Researcher: The target is the B12-binding N-terminal domain of human methionine synthase. The site is a largely helical, glutamate-rich surface with adjoining loops, and the binder is an antibody Fv.

Target sequence: QTDEWRNGPVEERLEYALVKGIEKHIIEDTEEARLNQKKYPRPLNIIEGPLMNGMKIVGDLFGAGKMFLPQVIKSARVMKKAVGHLIPFMEKEREETR

Starting antibody: VH: QVQLQESGPGLVKPSETLSLTCTVSGFSVSNASLHWVRQAPGKGLEWLGVIKPAEILRYNTPFTSRLTISVDTSKNQFSLKLSSVTAADTAVYYCARRYGTYLAHWGQGTLVTVSS VL: EIVLTQSPDFQSVTPKEKVTITCRASQSVGDNLHWYQQKPDQSPKLLIKHASTLQSGIPSRFSGSGSGTDFTLTINSLEAEDAATYYCQQSNPDSNTFGQGTKLEIK

This is the structural model for those sequences.
Amino acid sequence: QTDEWRNGPVEERLEYALVKGIEKHIIEDTEEARLNQKKYPRPLNIIEGPLMNGMKIVGDLFGAGKMFLPQVIKSARVMKKAVGHLIPFMEKEREETR
Amino acid sequence: QVQLQESGPGLVKPSETLSLTCTVSGFSVSNASLHWVRQAPGKGLEWLGVIKPAEILRYNTPFTSRLTISVDTSKNQFSLKLSSVTAADTAVYYCARRYGTYLAHWGQGTLVTVSS
Amino acid sequence: EIVLTQSPDFQSVTPKEKVTITCRASQSVGDNLHWYQQKPDQSPKLLIKHASTLQSGIPSRFSGSGSGTDFTLTINSLEAEDAATYYCQQSNPDSNTFGQGTKLEIK
Repeated sequence: QTDEWRNGPVEERLEYALVKGIEKHIIEDTEEARLNQKKYPRPLNIIEGPLMNGMKIVGDLFGAGKMFLPQVIKSARVMKKAVGHLIPFMEKEREETR
Repeated sequence: QVQLQESGPGLVKPSETLSLTCTVSGFSVSNASLHWVRQAPGKGLEWLGVIKPAEILRYNTPFTSRLTISVDTSKNQFSLKLSSVTAADTAVYYCARRYGTYLAHWGQGTLVTVSS
Repeated sequence: EIVLTQSPDFQSVTPKEKVTITCRASQSVGDNLHWYQQKPDQSPKLLIKHASTLQSGIPSRFSGSGSGTDFTLTINSLEAEDAATYYCQQSNPDSNTFGQGTKLEIK
């Protein structure tokens, strides 16, 4: 009950984690998205999709004065961790498409 | 027990703003994804939008310029405002709570008539 | 935008018969397709979640199948109380869409 956001789709979990600066599940959730190759055939699709959508929300909240710099920094760390998980797969994809 | 209840004026004049409130019990508005859905008389269900935890908003495309959804955590309520209404906005308006990806709990609905 | 098209729009049926309602999505929705029943002057009620999982408290005569773009709701032995309008619904992070509805009446 206290973690109801965990019951939503992975895209919404990624958005929420980015907005709230929660690192606990970010690798697990990013990997879940990556394994859905029908929806995300390329790792870049996850970055440009749900991860970027989350950071756009962070930017909007910051610009509206509803989120402050320490929170933005936490969000950026979560984004960095998610992208970091995807980088090895993006490198593998590049090698396979040569 | 989870309950949702819509409230607001039943009659709104054209060009004015329709304003509705959904009062919830059994859960906190800050922890749930909360939707507005409407149904014109004799017609099907039309999704309007959602406010998700952290006040993340999504609106159905035709309504993006006219629709505002918001929460009031202190009253455990969330609200809908639809500006510049016409007779086409006459409908029963439902609030609903999503669990996962399905709308598990619905309010009873409230009829809003747009008429001079 | 994902469009859900139900078939038929309307069906008059005899009790005890098998009823099949289809829902076709314009794009793949995986298994994120849910079915609702709405009786006159009532709120919609969840019947089936994730294409095929029966909601608690719903009679076993209701079943669902499909994935991707083509989905089916089946009522194996229609009861008089099943006269209602049925909607499919898809959900993705950016939007939700309902089918146009299928009205069932009892002959």

Modeller: All structures and binding outcomes here are predictions, with no measured affinities behind them. H: and L: mark the antibody's heavy and light chains, and unprefixed residues belong to the target. Numbering runs sequentially along each chain and follows no antibody scheme. Each mutant is compared with the template, the best design so far.

Researcher: What happens with H:N31K in CDR-H1 together with H:R98Y in CDR-H3?

Modeller: The pair is predicted to diminish binding. In the template, H:Asn31 grazes Glu4 and H:Arg98 forms a salt bridge with Glu12. Losing that charge pair may matter, but the mutant cannot be placed reliably, and the two edits cannot be separated.

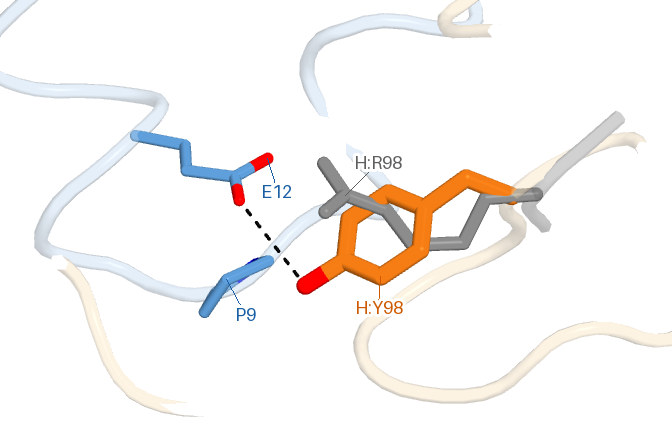
H:R98Y with Pro9 and Glu12, showing the old side chain in gray, the new one in orange and target residues in blue. Each close-up shows one of several predicted models, with close polar atoms joined by dashes; the text follows the consensus of the predictions, so the two can differ.

Researcher: And L:D94Y, in CDR-L3?

Modeller: It is predicted to boost binding and becomes the template. L:Asp94 holds a negative charge close to Glu15, whereas the tyrosine lightly brushes Glu11, Glu15, Pro50 and Asn53. With contacts so faint, relief of repulsion is the likelier explanation.

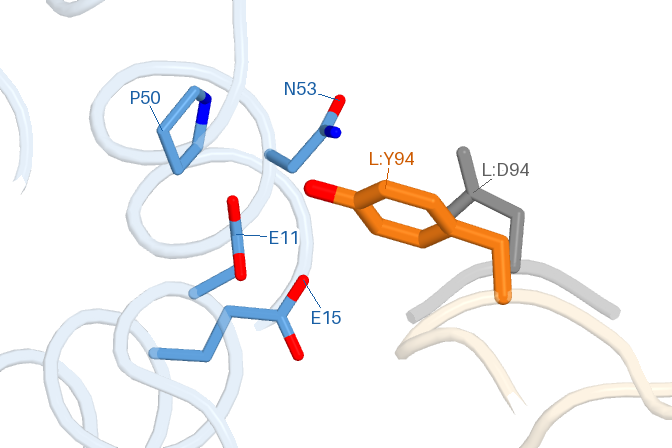
L:D94Y with Glu11, Glu15, Pro50 and Asn53.

Researcher: How does H:R58N in CDR-H2 fare?

Modeller: It scores above the template and is carried forward. The arginine's salt bridge with Glu15 disappears, and the asparagine makes no lasting contact. Meanwhile L:Tyr94 gains a hydrogen bond to Glu15, and L:Pro93 loses its packing against Glu12. The new bond may compensate, though the contacts do not fully explain the gain.

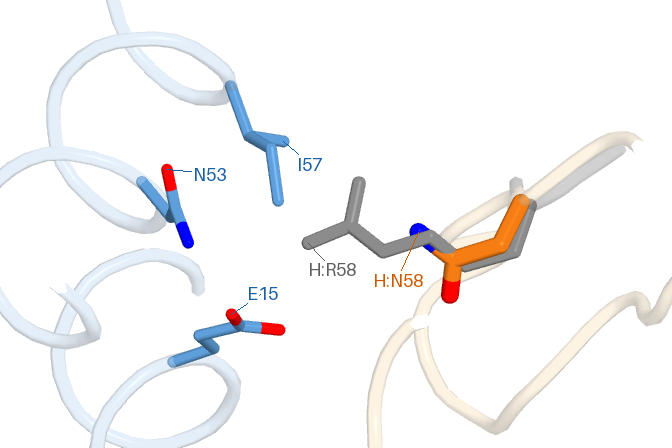
H:R58N with Glu15, Asn53 and Ile57.

Researcher: What about H:N31Y?

Modeller: The calculation disfavors it. H:Asn31 only skims Gln1 and Glu4, while the tyrosine rests against Gln1 and Thr2, and L:Pro93 picks up Pro9. The added contacts do not explain the decline, though packing against a possibly mobile chain end may be worth little.

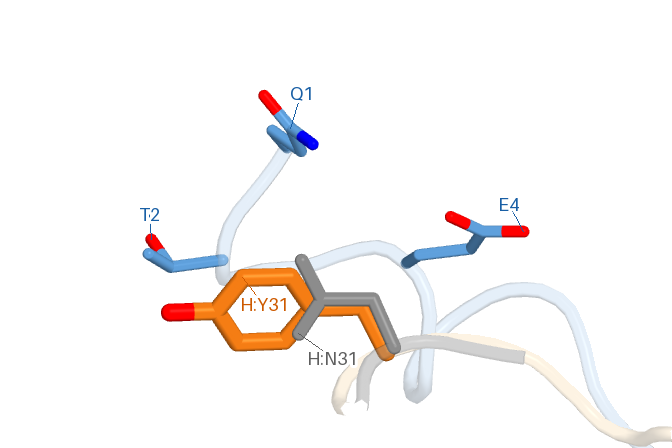
H:N31Y with Gln1, Thr2 and Glu4.

Researcher: Suppose H:A54G in CDR-H2 is combined with L:Y94F.

Modeller: That mutant is predicted to bind far more weakly. In the template, H:Ala54 sits against Tyr16, and L:Tyr94 hydrogen-bonds to Glu15 and Asn53 while leaning on the latter. The edits remove a packing methyl group and a hydrogen-bonding hydroxyl. Either loss could matter, and no dependable bound arrangement emerges.

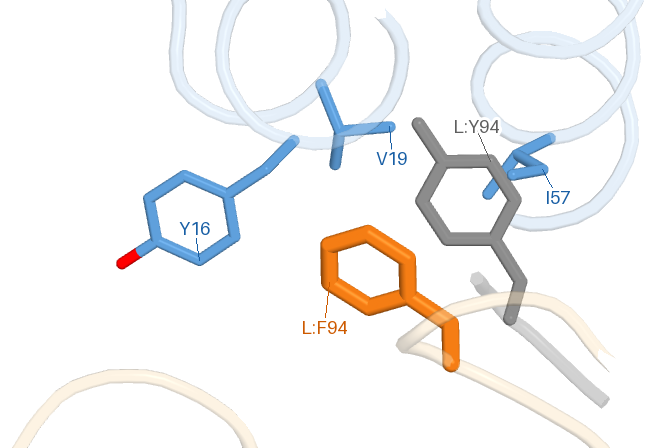
L:Y94F with Tyr16, Val19 and Ile57, the old binder laid onto the new pose.

Researcher: And L:Y94F paired with H:R98G?

Modeller: This scores far below the template. The same hydroxyl goes, now along with the arginine that pairs with Glu12, and the binding geometry is again uncertain. Both mutants containing L:Phe94 fare badly, which casts suspicion on it, but neither isolates it.

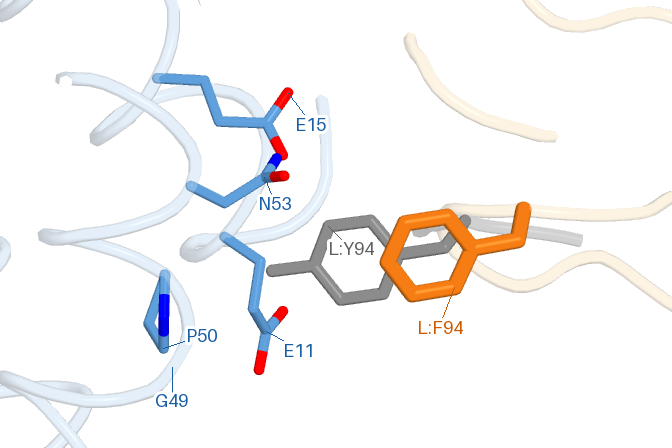
L:Y94F with Glu11, Glu15, Gly49, Pro50 and Asn53.

Researcher: What does H:A32H do in CDR-H1?

Modeller: It is predicted to be neutral, so the template stays. The histidine packs against Glu4, which the alanine hardly reaches. H:Tyr99 also gains contact with Glu4, H:Ala54 with Val19 and H:Ile56 with Glu15, but H:Arg97 loses its salt bridge to Glu4. The extra packing and the lost charge pair may cancel out.

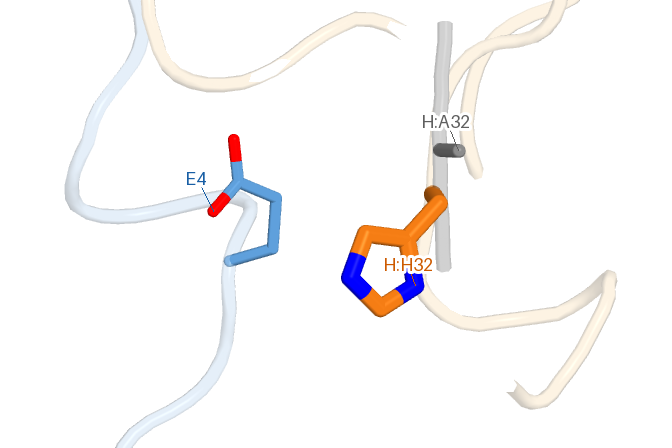
H:A32H with Glu4.

Researcher: How about H:N31D?

Modeller: That edit is predicted to be deleterious. The aspartate keeps the faint contacts with Gln1 and Glu4 and adds one with Trp5. Elsewhere H:Pro53 gains packing with Trp5, H:Ala54 with Val19 and H:Ile56 with Glu15. Repulsion from Glu4 is conceivable, but uncharged tyrosine is also disfavored here, so charge alone cannot explain the preference for asparagine.

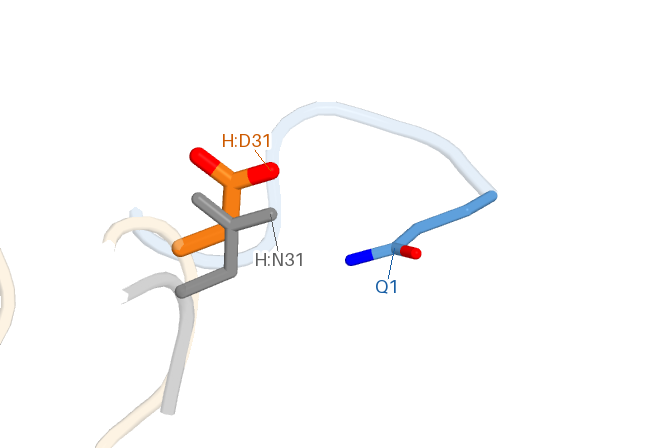
H:N31D with Gln1.

Researcher: What comes of L:S91Y and L:P93Y, both in CDR-L3?

Modeller: The mutant is predicted to bind more tightly, and both edits enter the template. L:Ser91 has no persistent contact, whereas L:Tyr91 lies against Pro9 and Glu12 and hydrogen-bonds to Glu12. L:Pro93 meets only Glu11, while L:Tyr93 covers Pro9, Glu11 and Glu12. H:Ile56 gains packing with Glu15, although L:Tyr94 loses its hydrogen bond to that residue. Tyrosine plausibly suits this patch because its ring can cover proline while its hydroxyl bonds to a carboxylate. The credit belongs to the pair.

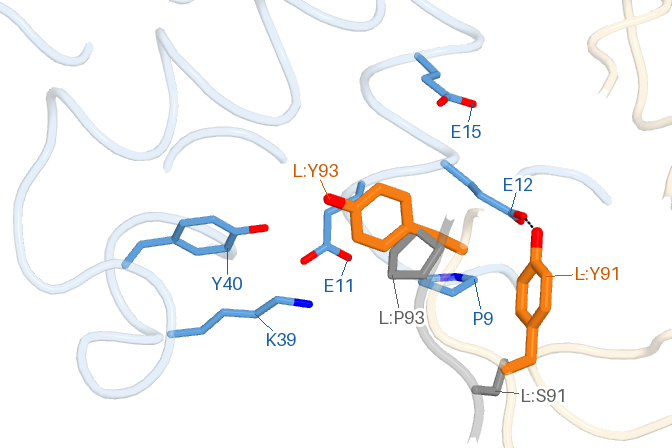
L:P93Y and L:S91Y with Pro9, Glu11, Glu12, Glu15, Lys39 and Tyr40.

Researcher: What if H:N31Y comes with H:I56F in CDR-H2?

Modeller: They are strongly disfavored by the calculation. H:Tyr31 turns glancing contacts into a hydrogen bond with Gln1 and packing against Thr2 and Glu4. H:Phe56 meets Tyr16, Val19 and Ile57, where the isoleucine meets Glu15 and Val19. However, H:Lys52 loses its packing with Glu12 and its salt bridge to Glu15, and H:Ala54 loses Lys20. The bulkier ring may displace CDR-H2, but H:N31Y is already unfavorable alone, so the share due to H:I56F is unclear.

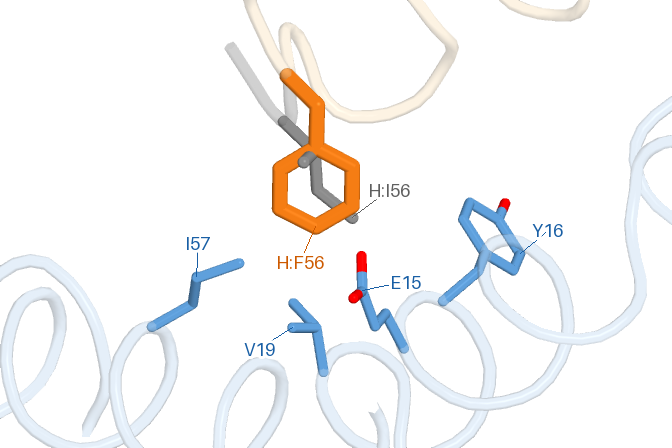
H:I56F with Glu15, Tyr16, Val19 and Ile57.

Researcher: And H:R97K in CDR-H3?

Modeller: It scores slightly above the template and is kept. Lysine preserves the positive charge and the salt bridge with Glu4. Nothing in the contacts accounts for its small advantage.

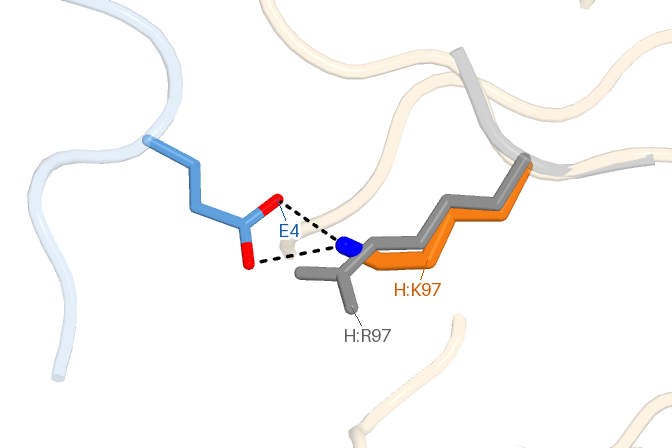
H:R97K with Glu4.

Researcher: What is the effect of H:G100D in the same loop?

Modeller: It is predicted to diminish binding sharply. H:Gly100 lies just within reach of Asn7, Gly8 and Pro9, and the mutant has no trustworthy placement. An aspartate might crowd that stretch, strain a backbone suited to glycine, or be repelled by the acidic surface.

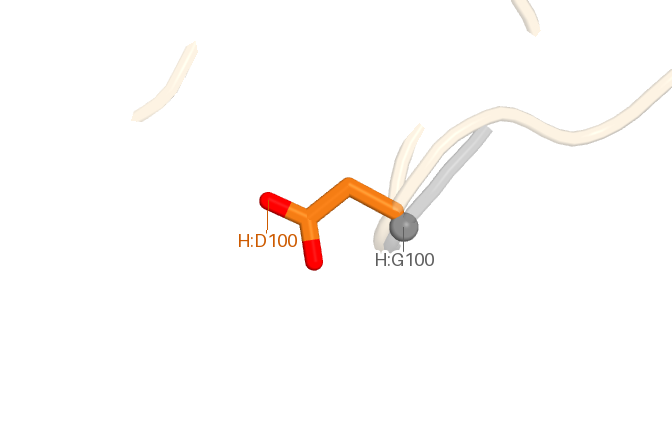
H:G100D with the old binder laid onto the new pose and no target residue close enough to draw.

Researcher: How do H:Y99H in CDR-H3 and L:D31N in CDR-L1 fare together?

Modeller: They score below the template. The histidine packs against Asn7 as the tyrosine does, and neither L:Asp31 nor L:Asn31 engages the target consistently. H:Asn31 gains contact with Thr2 and H:Ile56 with Ile57, while L:Tyr93 adds a hydrogen bond to Asn53. These gains leave the decline unexplained.

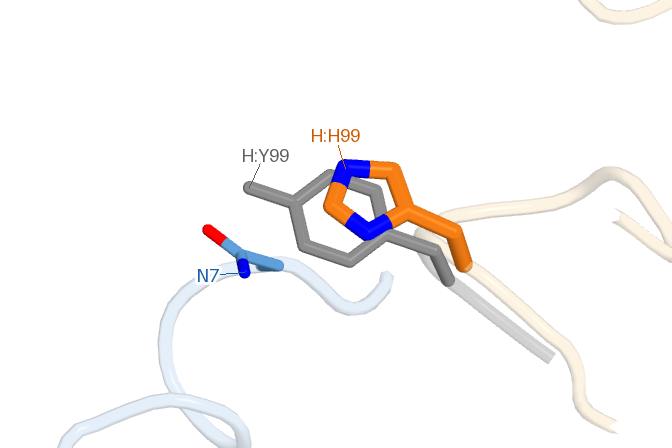
H:Y99H, from the double mutant, with Asn7.

Researcher: And H:Y99H by itself?

Modeller: It is predicted to be slightly deleterious. The smaller ring now only brushes Asn7. H:Lys97 loses its bridge to Glu4 and L:Tyr93 its packing with Pro9, which may outweigh a new hydrogen bond from H:Asn31 to Gln1 and contact between H:Ile56 and Ile57.

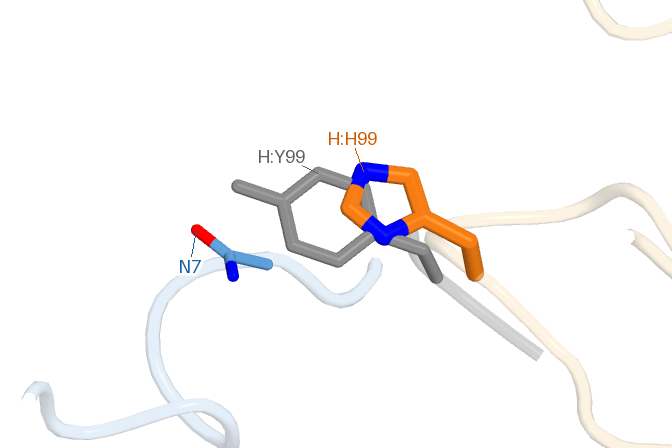
H:Y99H with Asn7.

Researcher: What about H:Y99H with H:N58R, which restores the starting arginine?

Modeller: The calculation favors this pair, and it becomes the template. H:Arg58 lightly touches Glu15 and Asn53, where the asparagine has no stable partner, and H:His99 trades packing against Asn7 for faint contacts with Glu4 and Asn7. L:Tyr93 gains hydrogen bonds to Glu15 and Asn53, and H:Ile56 reaches Ile57, while H:Ala54 leaves Tyr16 and Lys20. Since H:Y99H alone is slightly unfavorable, the arginine appears to help, at least alongside the histidine. Its removal is favored in an earlier template, so its value probably depends on its surroundings.

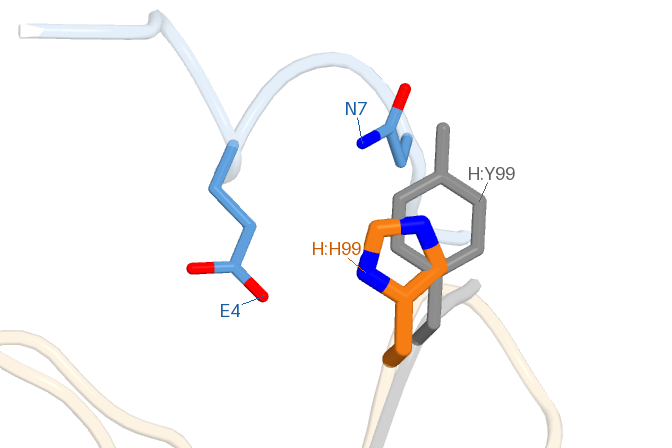
H:Y99H with Glu4 and Asn7.

Researcher: What happens with H:N31Q plus L:Y91K?

Modeller: The mutant is predicted to bind much more weakly. The glutamine grazes Glu4 just as the asparagine does. L:Lys91 still meets Pro9, but replaces the tyrosine's packing and hydrogen bond at Glu12 with a salt bridge. H:Arg58 gains a bridge to Glu15, yet H:Ile56 loses Val19, L:Tyr93 loses Pro9 and L:Tyr94 loses Lys39. Added charge pairs seem not to repay the lost packing, though neither edit is isolated.

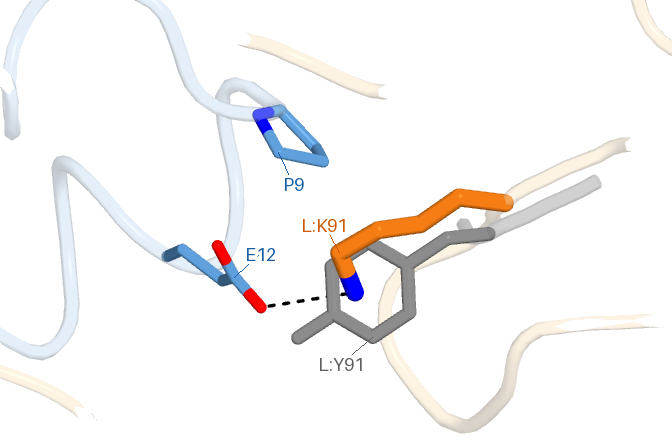
L:Y91K with Pro9 and Glu12.

Researcher: Which design comes out best overall?

Modeller: The one carrying H:R97K, H:Y99H, L:S91Y, L:P93Y and L:D94Y, with H:Arg58 restored. It scores far above the starting antibody, and its interface is modelled with confidence.

Its sequence is: VH: QVQLQESGPGLVKPSETLSLTCTVSGFSVSNASLHWVRQAPGKGLEWLGVIKPAEILRYNTPFTSRLTISVDTSKNQFSLKLSSVTAADTAVYYCAKRHGTYLAHWGQGTLVTVSS VL: EIVLTQSPDFQSVTPKEKVTITCRASQSVGDNLHWYQQKPDQSPKLLIKHASTLQSGIPSRFSGSGSGTDFTLTINSLEAEDAATYYCQQYNYYSNTFGQGTKLEIK

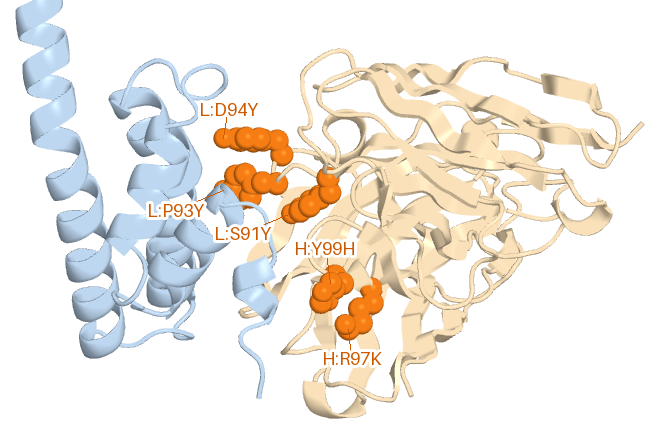
The whole final complex, with the target pale blue, the binder pale orange and side chains that differ from the start as orange spheres.

Researcher: So what does this target want from a binder?

Modeller: The predictions favor positive heavy-chain side chains facing the glutamates: H:Lys52 at Glu12 and Glu15, H:Arg98 at Glu12, and H:Lys97 at Glu4. Packing comes from H:Ile56 against Val19 and Ile57, and from H:Thr101 against Pro9. In CDR-L3 they favor tyrosines, which both pack and hydrogen-bond. L:Tyr91 and L:Tyr93 cover Pro9 and the nearby glutamates, while L:Tyr94 ends up against Lys39 and bonded to Tyr40.

They disfavor aspartate in place of H:Asn31, H:Gly100 or L:Tyr94, and tyrosine in place of H:Asn31. Replacing H:Arg98 or L:Tyr91, enlarging H:Ile56, trimming H:Ala54 and removing the hydroxyl of L:Tyr94 also look risky, though that evidence comes only from paired edits. An extra contact or salt bridge is best judged by what the rest of the interface gives up to make it.